# Fitting a minibinder to an AraC family ligand binding domain

A site that mixes nonpolar side chains with exposed polar groups poses a double problem: a binder must cover the former without crowding them or cutting the latter off from hydrogen-bonding partners. Here the site belonged to an AraC family ligand binding domain-containing protein from Bacillus glycinifermentans, and the binder had 69 residues. All structures and outcomes below were computed, and none was measured.

Target sequence: MNANHLVSARTVLNQYVHHLEPDGASFYVHYWGAMPNHYHTLVHKHSFFEICYVIKGNGYYLECGCQYPLKENTIFMSRPEILHQIKSETGLSILYVAFELNEDRSSAEWRKAHFKAFALGNGRRSKAQPGWI

Starting binder: MDFREYFRRLLEILDSSSSKEEMFERAREAFREFRRELRRRGVPSESLEAIEIAMTIFATGHAFLKGRR

Predicted structure:
């Protein structure tokens, strides 16, 4: 999958998919992203979740003093208000989605799950594993 | 079928499949159906694989946040 394919998909997803309401949850999608060649970020945080998928390349995801290897087929997630960084010397090709829960339109069950994710943020690790799909 | 309906079907597949292999095959079949609709709407063929991956990733993340094992 090349840069053209990623950019084309990013455009379509951003045109059509900004709101999903599964199982009593209401998610607002800020954006879908695609980076054909992503090296590294500064240490930063944001107010939303980001789920990322490594299409190819090698690197590391850093969060809460832990370093997690990134390679092809790795799924990882950055959580709201948790400092994190992506590093790669050789470049990563990634797809990702930035989203948040619309609490006013979501069930009590989903608001509780969302709060639990925030409360466990500093010590919680992503359960995504290399090769997981 | 639109993106919202496709996403809900992915979640149902994740919840109801008894193995990774079954889940994978059912998800591929669902996208084959959805792909025909995307092509009718003029979605470029080169974008389809990445769209399938992106929606699957979001469905997987949704299951993880909900506490699915």
């Amino acid at each position: 999958m090349n840069a053209n394919h990623l950019v084309s998909a990013r455009t379509v997803l951003n045109q059509y998919v900004h709101h999903l309401e599964p199982d009593g949850a209401s998610f607002y999608v800020h954006y879908w992203g695609a980076m054909p060649n992503h090296y590294h970020t500064l240490v930063h945080k944001h107010s939303f979740f980001e789920i990322c998928y490594v299409i190819k390349g090698n690197g590391y995801y850093l969060e809460c003093g832990c370093q997690y290897p990134l390679k092809e087929n790795t799924i990882f997630m950055s959580r709201p208000e948790i400092l994190h960084q992506i590093k790669s010397e050789t470049g990563l090709s990634i797809l990702y989605v930035a989203f948040e829960l619309n609490e006013d339109r979501s069930s009590a069950e989903w608001r509780k799950a969302h709060f639990k994710a925030f409360a466990l943020g500093n010590g919680r690790r992503s359960k995504a594993q290399p090769g997981w799909i | 079928m639109d993106f919202r309906e496709y996403f809900r079907r992915l979640l149902e597949i994740l919840d109801s499949s008894s193995s990774k292999e079954e889940m994978f095959e059912r998800a591929r079949e669902a996208f084959r159906e959805f792909r025909r609709e995307l092509r009718r709407r003029g979605v470029p063929s080169e974008s389809l694989e990445a769209i399938e991956i992106a929606m699957t990733i979001f469905a997987t993340g949704h299951a993880f946040l909900k506490g699915r094992r």

The binder's third helix lay across the target's strands and neighboring helices, while its first helix ran beside a target loop. A script chose the swaps, making each candidate from the best design so far. Headings refer to binder residues.

## Isoleucine in place of Arg8, valine in place of Lys20, lysine in place of His62

Arg8, in the first helix, had no steady target contact, and Lys20, in the second, grazed target Trp132. His62, in the third, lay against target Pro22, Phe27 and Trp110. The candidate was far inferior by the score. Ile8 reached Pro22 and Val20 made no lasting contact, while Lys62 kept only Trp110. A charge probably suited this nonpolar patch poorly.

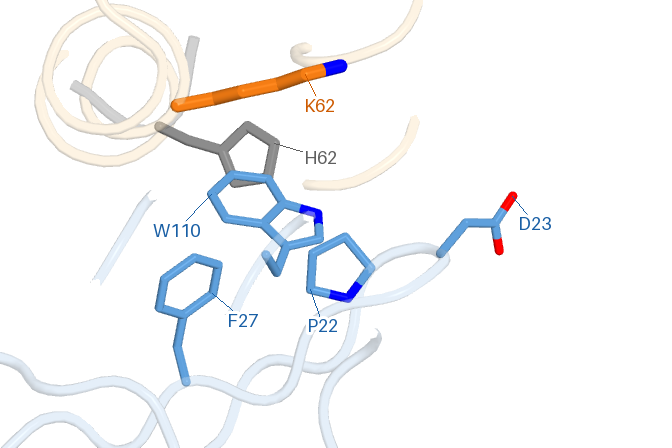
Lysine (orange) in place of His62 (gray), with target Pro22, Asp23, Phe27 and Trp110 (blue). The close-ups each come from a single predicted structure, whose polar contacts are dashed; some don't hold up in repeat predictions, and the text doesn't count them.

## Tyrosine in place of His62, tryptophan in place of Leu65

A turn beyond His62, Leu65 touched target Phe49, Met77, Phe99 and Trp110. The score stayed about level. Tyr62 gained target Phe99 and a hydrogen bond to His114, while Trp65 shifted toward target Ile75, Phe76 and Arg125, perhaps trading one fit for an equivalent one.

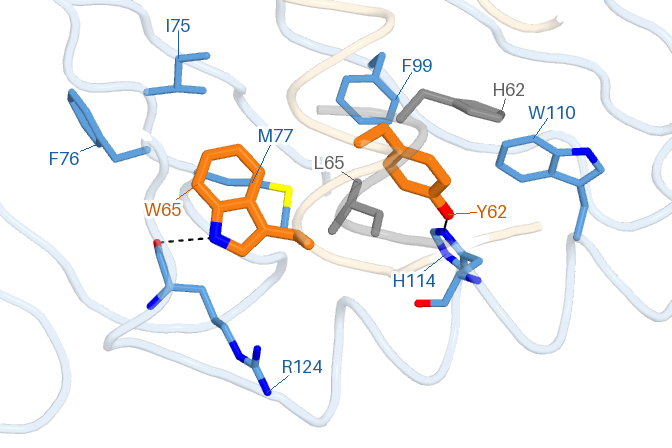
Tyrosine in place of His62 and tryptophan in place of Leu65, near target Met77, Phe99 and His114, with the old binder overlaid on the new pose.

## Leucine in place of His62 and Arg68

His62 faced its nonpolar patch, whereas Arg68, in the tail, had no steady partner. This candidate was expected to be a stronger binder and became the best design so far. Leu62 settled against target Phe27 and Phe99, Leu68 met target Ala117 and Leu120, and binder Arg8 formed a salt bridge with target Asp23. Leucine plausibly suited the aromatic rings because it had no polar atoms to bury.

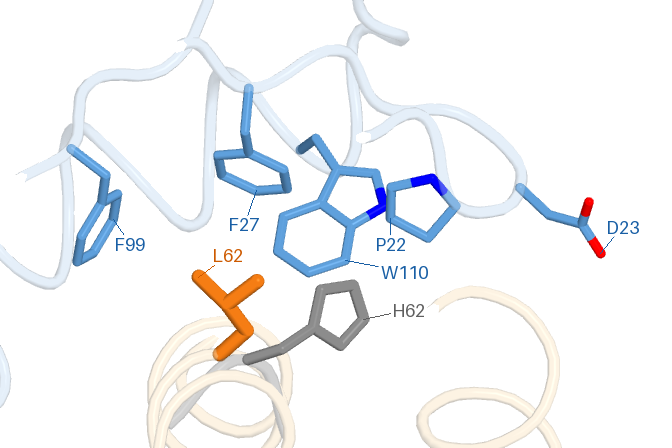
Leucine in place of His62, near target Phe27, Phe99 and Trp110.

## Tyrosine in place of Phe7, alanine in place of Gly61

Phe7, in the first helix, rested on target Leu20 and Pro22; Gly61, in the third, only brushed target Ile51. A much weaker binder was predicted. Ala61 met Ile51 and Phe99, but Tyr7 lost Pro22, and binder Arg4 lost its hydrogen bond to the backbone of target His19. The added hydroxyl may have displaced the first helix.

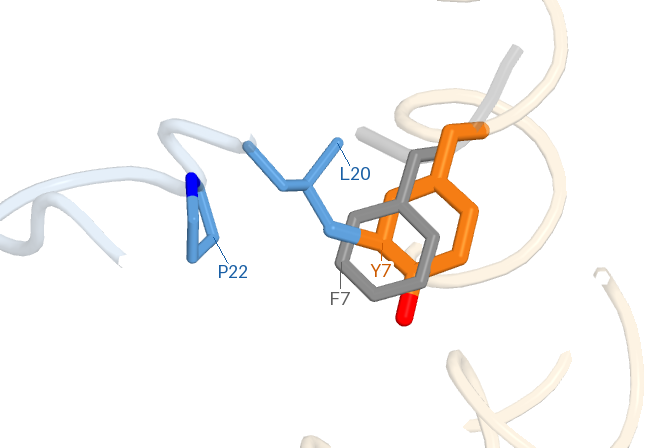
Tyrosine in place of Phe7, beside target Leu20 and Pro22.

## Valine in place of Phe7, histidine in place of Arg8, leucine in place of Glu46

Phe7 and Arg8 held the target loop, and Glu46, early in the third helix, touched target His5. By the score, the result was far inferior. Leu46 kept its contact, but Val7 lost target Pro22, and His8 exchanged the salt bridge for a hydrogen bond to the backbone of target Glu21. Both replacements for Phe7 had lost Pro22, suggesting that contact mattered.

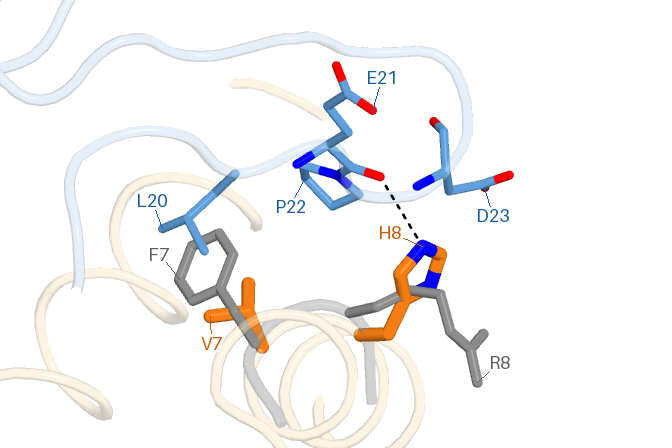
Valine in place of Phe7 and histidine in place of Arg8, along target Leu20 to Asp23.

## Alanine in place of Leu14 and Gly61, glutamine in place of Phe64

Leu14, in the first helix, grazed target Trp132, on which Phe64 of the third helix rested. Gly61 barely reached target Ile51. The candidate proved superior by the score, and all three swaps were carried forward. Ala14 had no steady contact, Gln64 kept Trp132, and Ala61 fitted against Ile51. Alanine may have filled a gap and steadied the helix, though its share could not be isolated. Its presence here also pointed to Tyr7 as the earlier liability.

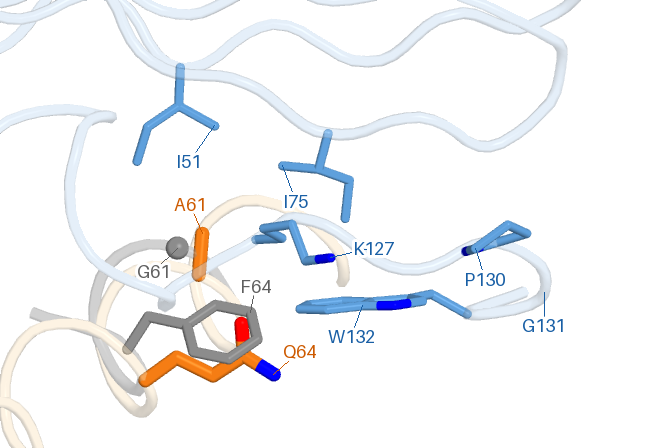
Alanine in place of Gly61 and glutamine in place of Phe64, near target Ile51 and Trp132.

## Leucine in place of Arg4 and Lys20, isoleucine in place of Glu49

Arg4 hydrogen-bonded to the backbone of target His19, Lys20 had no steady partner, and Glu49, in the third helix, touched target Met1. Predicted binding was much weaker. None of the new side chains held the target, and the pose shifted. Leucine's inability to supply that hydrogen bond probably loosened the first helix.

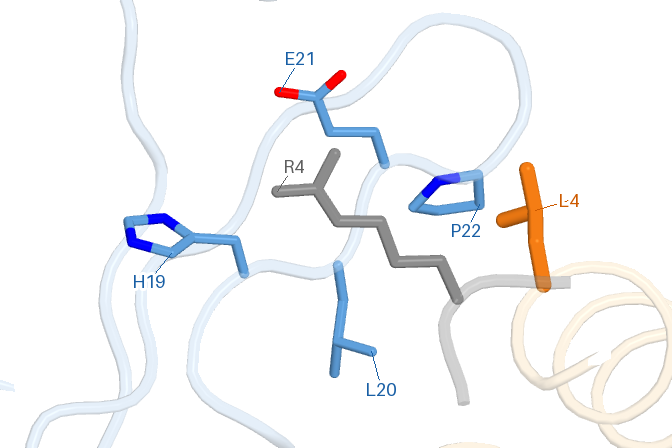
Leucine in place of Arg4, near target His19 to Pro22.

## Methionine in place of Phe24, arginine in place of Leu68

Phe24, in the second helix, now lacked steady target contact, and Leu68 bonded through its backbone to target Lys116. Expected binding hardly changed. Met24 stayed clear and Arg68 only skimmed Lys116. Since restoring arginine cost little, Leu62 probably explained more of the earlier gain than Leu68.

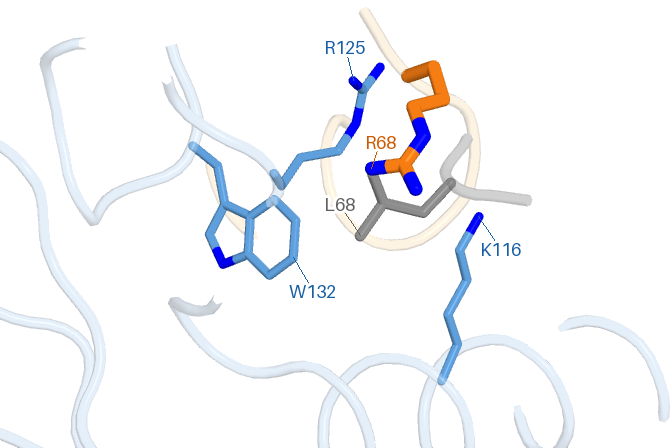
Arginine in place of Leu68, near target Lys116, with the old binder overlaid on the new pose.

## Isoleucine in place of Phe3, tyrosine in place of Ser47

Phe3, opening the first helix, covered target Tyr16 and Val17; Ser47, in the third, sat against target Ser8 and Ala9. The score marked this candidate as far inferior. Ile3 lost Tyr16, Tyr47 hydrogen-bonded to Ser8 but left Ala9, and the binder's Arg4 bond disappeared. The ring may have been too bulky for such closely spaced helices.

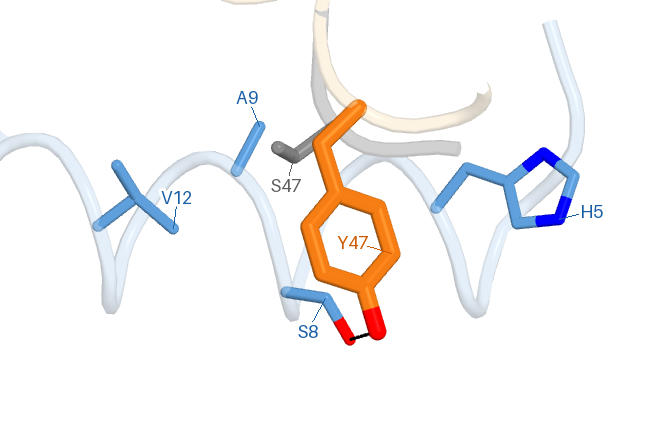
Tyrosine in place of Ser47, beside target His5, Ser8 and Ala9.

## Tyrosine in place of Ala54 and Leu62, isoleucine in place of Phe58

Along the third helix, Ala54 touched target Trp32, Phe58 nestled among target Leu20, Trp32, Ile51, Val97 and Phe99, and Leu62 met target Phe27 and Phe99. A weaker binder was expected. Tyr54 made extensive contacts, including a hydrogen bond to the backbone of target Gly33. However, Ile58 lost Ile51 and Val97, and Tyr62 left Phe99, so the new contacts apparently could not offset a poorer central fit.

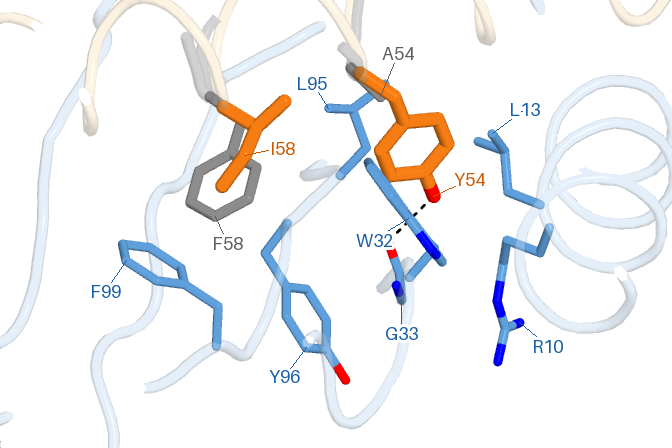
Tyrosine in place of Ala54 and isoleucine in place of Phe58, near target Trp32, Gly33 and Phe99.

## Arginine in place of Pro44, lysine in place of Ser47, isoleucine in place of Leu65

Pro44, just before the third helix, skimmed target Ser8 and Val12, beside snugly placed Ser47. Leu65 now only brushed target Met77, Ala113 and Ala117. This combination was far inferior by the score. Ile65 met Met77, but Arg44 found no partner, Lys47 lost target Ala9, and the binder's Arg4 bond broke. Crowding at position 47 was again a plausible cause.

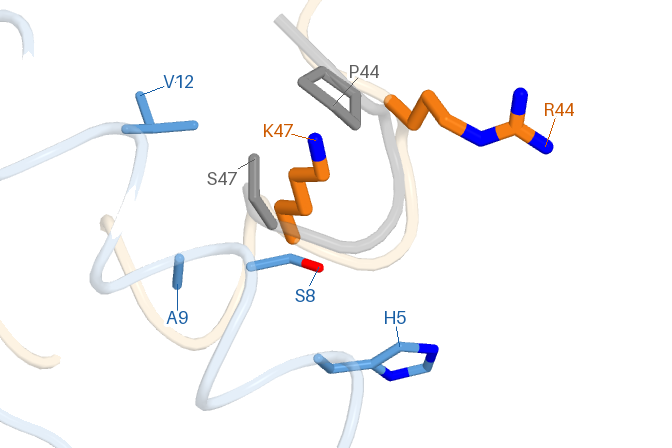
Arginine in place of Pro44 and lysine in place of Ser47, near target Ser8, Ala9 and Val12.

## Leucine in place of Phe24, asparagine in place of Met55

Phe24 had no steady target partner, while Met55, midway along the third helix, spanned target Leu13, Val17 and Trp32. The candidate was expected to bind much more weakly. Neither new residue held the target. Short, polar asparagine probably left the patch beneath Met55 unfilled.

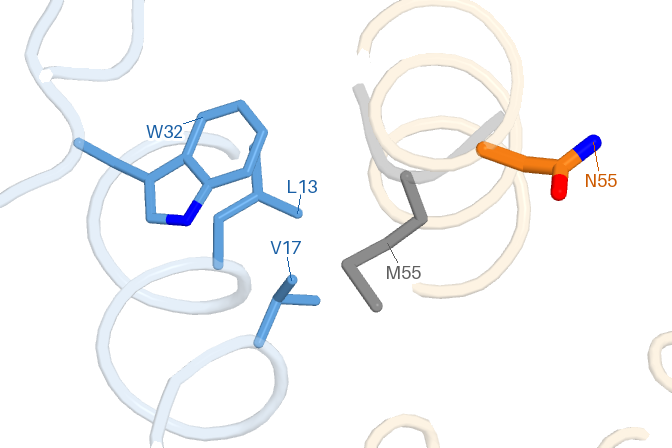
Asparagine in place of Met55, near target Leu13, Val17 and Trp32.

## Methionine in place of Phe58, tyrosine in place of Leu62

Phe58 and Leu62 shared target Phe99, with Phe58 also reaching Ile51 and Val97. The pair was inferior by the score. Met58 gained target Phe27 but lost Ile51 and Val97, Tyr62 left Phe99, and the pose moved. A flexible chain seemed a poor substitute for the ring.

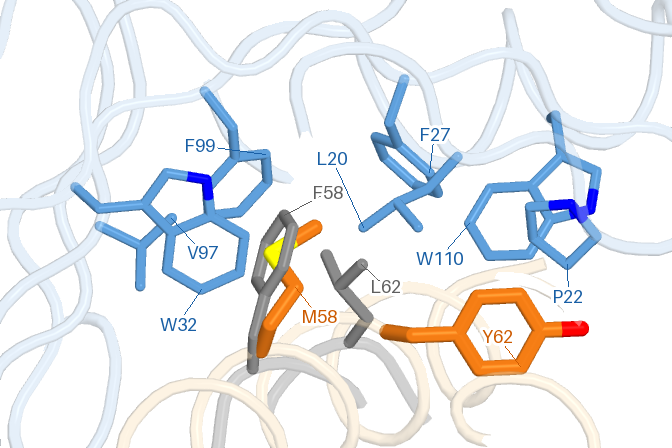
Methionine in place of Phe58 and tyrosine in place of Leu62, near target Phe27, Val97 and Phe99.

## Lysine in place of Arg4, glutamate in place of Ala50, tyrosine in place of Phe58

Arg4 bonded to target His19, Ala50 of the third helix touched target Met1, and Phe58 filled the central pocket. The prediction was for weaker binding. Lys4 touched His19 without the hydrogen bond, Glu50 spread onto target His5, Leu6 and Ala9, and Tyr58 kept the old ring's neighbors. The lost bond, or polar groups in nonpolar surroundings, could have been responsible.

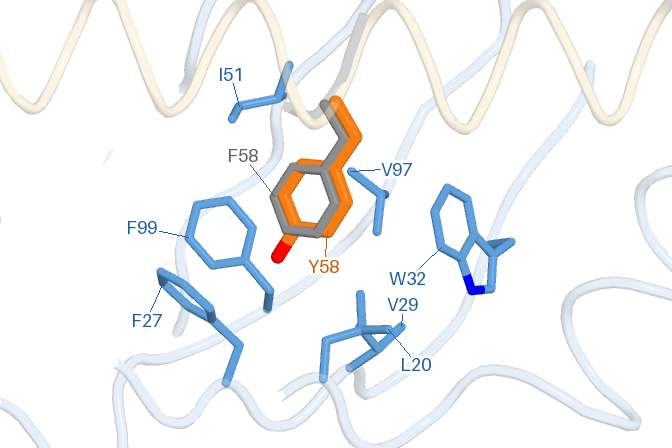
Tyrosine in place of Phe58, among target Leu20, Trp32, Ile51, Val97 and Phe99.

## Aspartate in place of Ala50, phenylalanine in place of Thr60, tyrosine in place of Ala61

On the third helix, Ala50 touched target Met1, Thr60 had no steady partner, and Ala61 met target Ile51. The candidate came out inferior by the score. Asp50 hydrogen-bonded to target His5, Phe60 reached target Ile75, and Tyr61 added target Phe99. Yet the pose shifted and the first helix lost loop contacts, perhaps levered away by the added bulk.

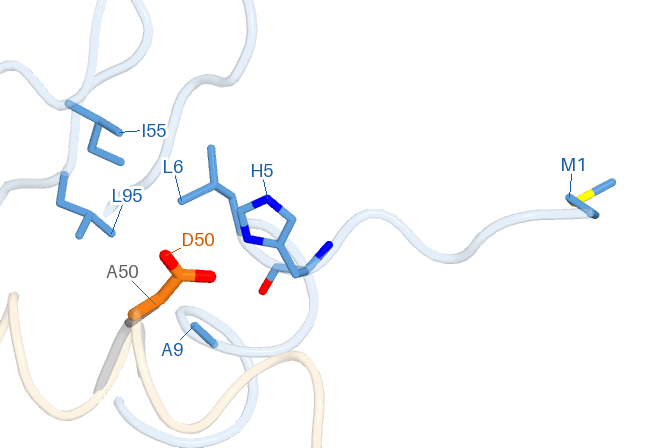
Aspartate in place of Ala50, near target Met1, His5, Leu6 and Ala9.

## Valine in place of Leu11, leucine in place of Glu46, glutamine in place of Leu68

Leu11, in the first helix, bridged target Pro22 and Trp110; Glu46 touched target His5; Leu68 bonded to target Lys116. The score scarcely moved. Val11 kept only Pro22, Leu46 added target Ser8, and Gln68 lost contact. Binder Leu62 picked up Trp110, possibly compensating.

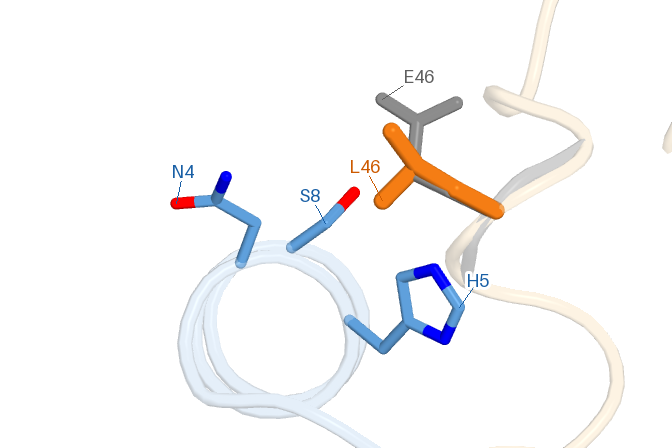
Leucine in place of Glu46, near target His5 and Ser8.

## Tyrosine in place of Phe3, glutamine in place of Ser47, leucine in place of Met55

Phe3 and Met55 both touched target Val17, and Ser47 adjoined target Ser8 and Ala9. This was expected to be a far weaker binder. Tyr3 hydrogen-bonded to the backbone at target Tyr16 and His19, possibly displacing binder Arg4, whose bond vanished. Gln47 kept its neighbors, while Leu55 lost Val17. The contacts did not single out a cause.

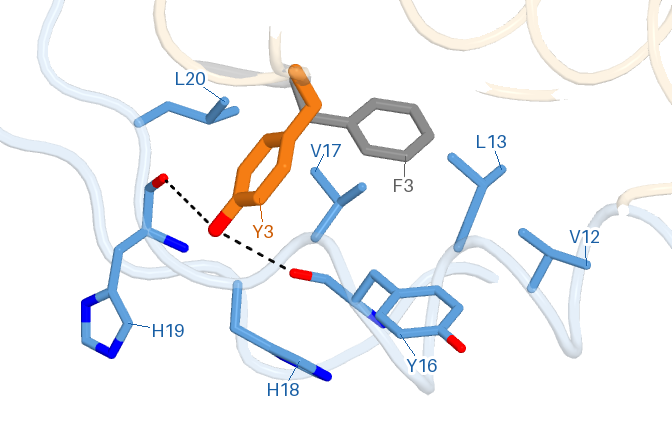
Tyrosine in place of Phe3, near target Tyr16, Val17 and His19.

## Aspartate in place of Glu46, lysine in place of Ala61, tyrosine in place of Leu65

Glu46 touched target His5, Ala61 met target Ile51, and Leu65 skimmed target Met77. Predicted binding was about the same. Asp46 hydrogen-bonded to target Ser8, while Lys61 and Tyr65 bonded to the backbone at target Arg124 and Gly121, respectively. Loss of the binder's Arg8 salt bridge may have cancelled these gains.

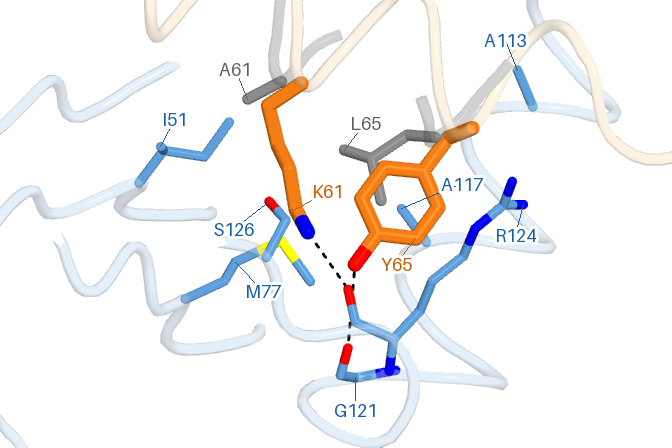
Lysine in place of Ala61 and tyrosine in place of Leu65, near target Ile51, Met77, Gly121 and Arg124.

## Serine in place of Pro44, glutamate in place of Ser47, tryptophan in place of Leu62

Pro44 and Ser47 bordered the target's first helix, and Leu62 lay on target Phe27 and Phe99. By the score, the candidate was far inferior. Ser44 had no steady contact, Glu47 bonded to target Ser8 but lost Ala9, and Trp62 added target Leu20. The binder's Arg4 bond broke, as with every enlargement of Ser47, suggesting that bulk there disturbed distant contacts.

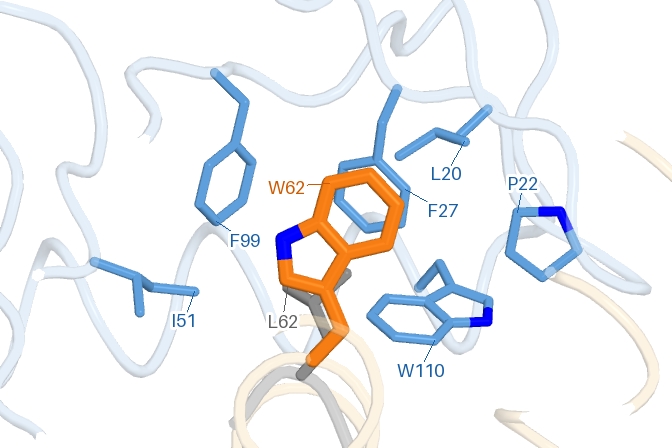
Tryptophan in place of Leu62, near target Leu20, Phe27 and Phe99.

## What the target asked of a binder

The best design overall carried alanine in place of Leu14 and Gly61, leucine in place of His62 and Arg68, and glutamine in place of Phe64. It was far superior to the start by the score, and its interface was predicted with confidence.

Final binder: MDFREYFRRLLEIADSSSSKEEMFERAREAFREFRRELRRRGVPSESLEAIEIAMTIFATALAQLKGLR

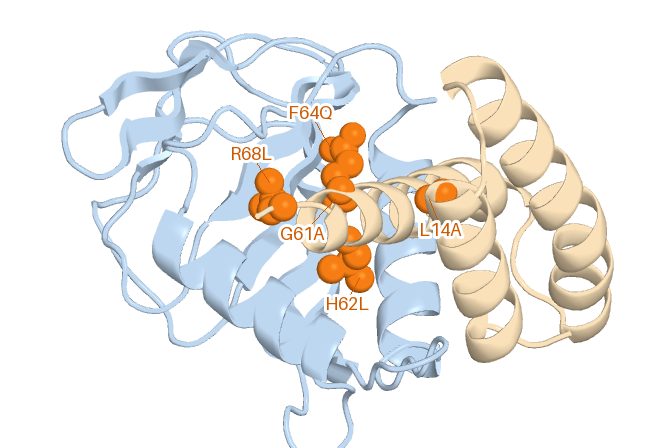
The final complex, with the target pale blue, the binder pale orange and the changed side chains as orange spheres.

Because swaps came in groups, the lessons for single positions were inferences. The predictions favored a nonpolar face on the binder's third helix: Met55 reaching target Val17, Phe58 filling the pocket by target Trp32 and Val97, and Leu62 against target Phe27 and Phe99. They favored small residues at binder positions 47 and 50, close to the target's first helix. On the binder's first helix, they favored Phe3 and Phe7 for packing, Arg4 for its hydrogen bond to the backbone of target His19, and, less firmly, Arg8 opposite target Asp23.

Binder positions 24, 46, 65 and 68 appeared tolerant, and position 61 accepted alanine or lysine. The predictions argued against enlarging Ser47, putting polar or charged groups on the nonpolar patches, and adding contacts at the expense of the first helix's hold on the target loop.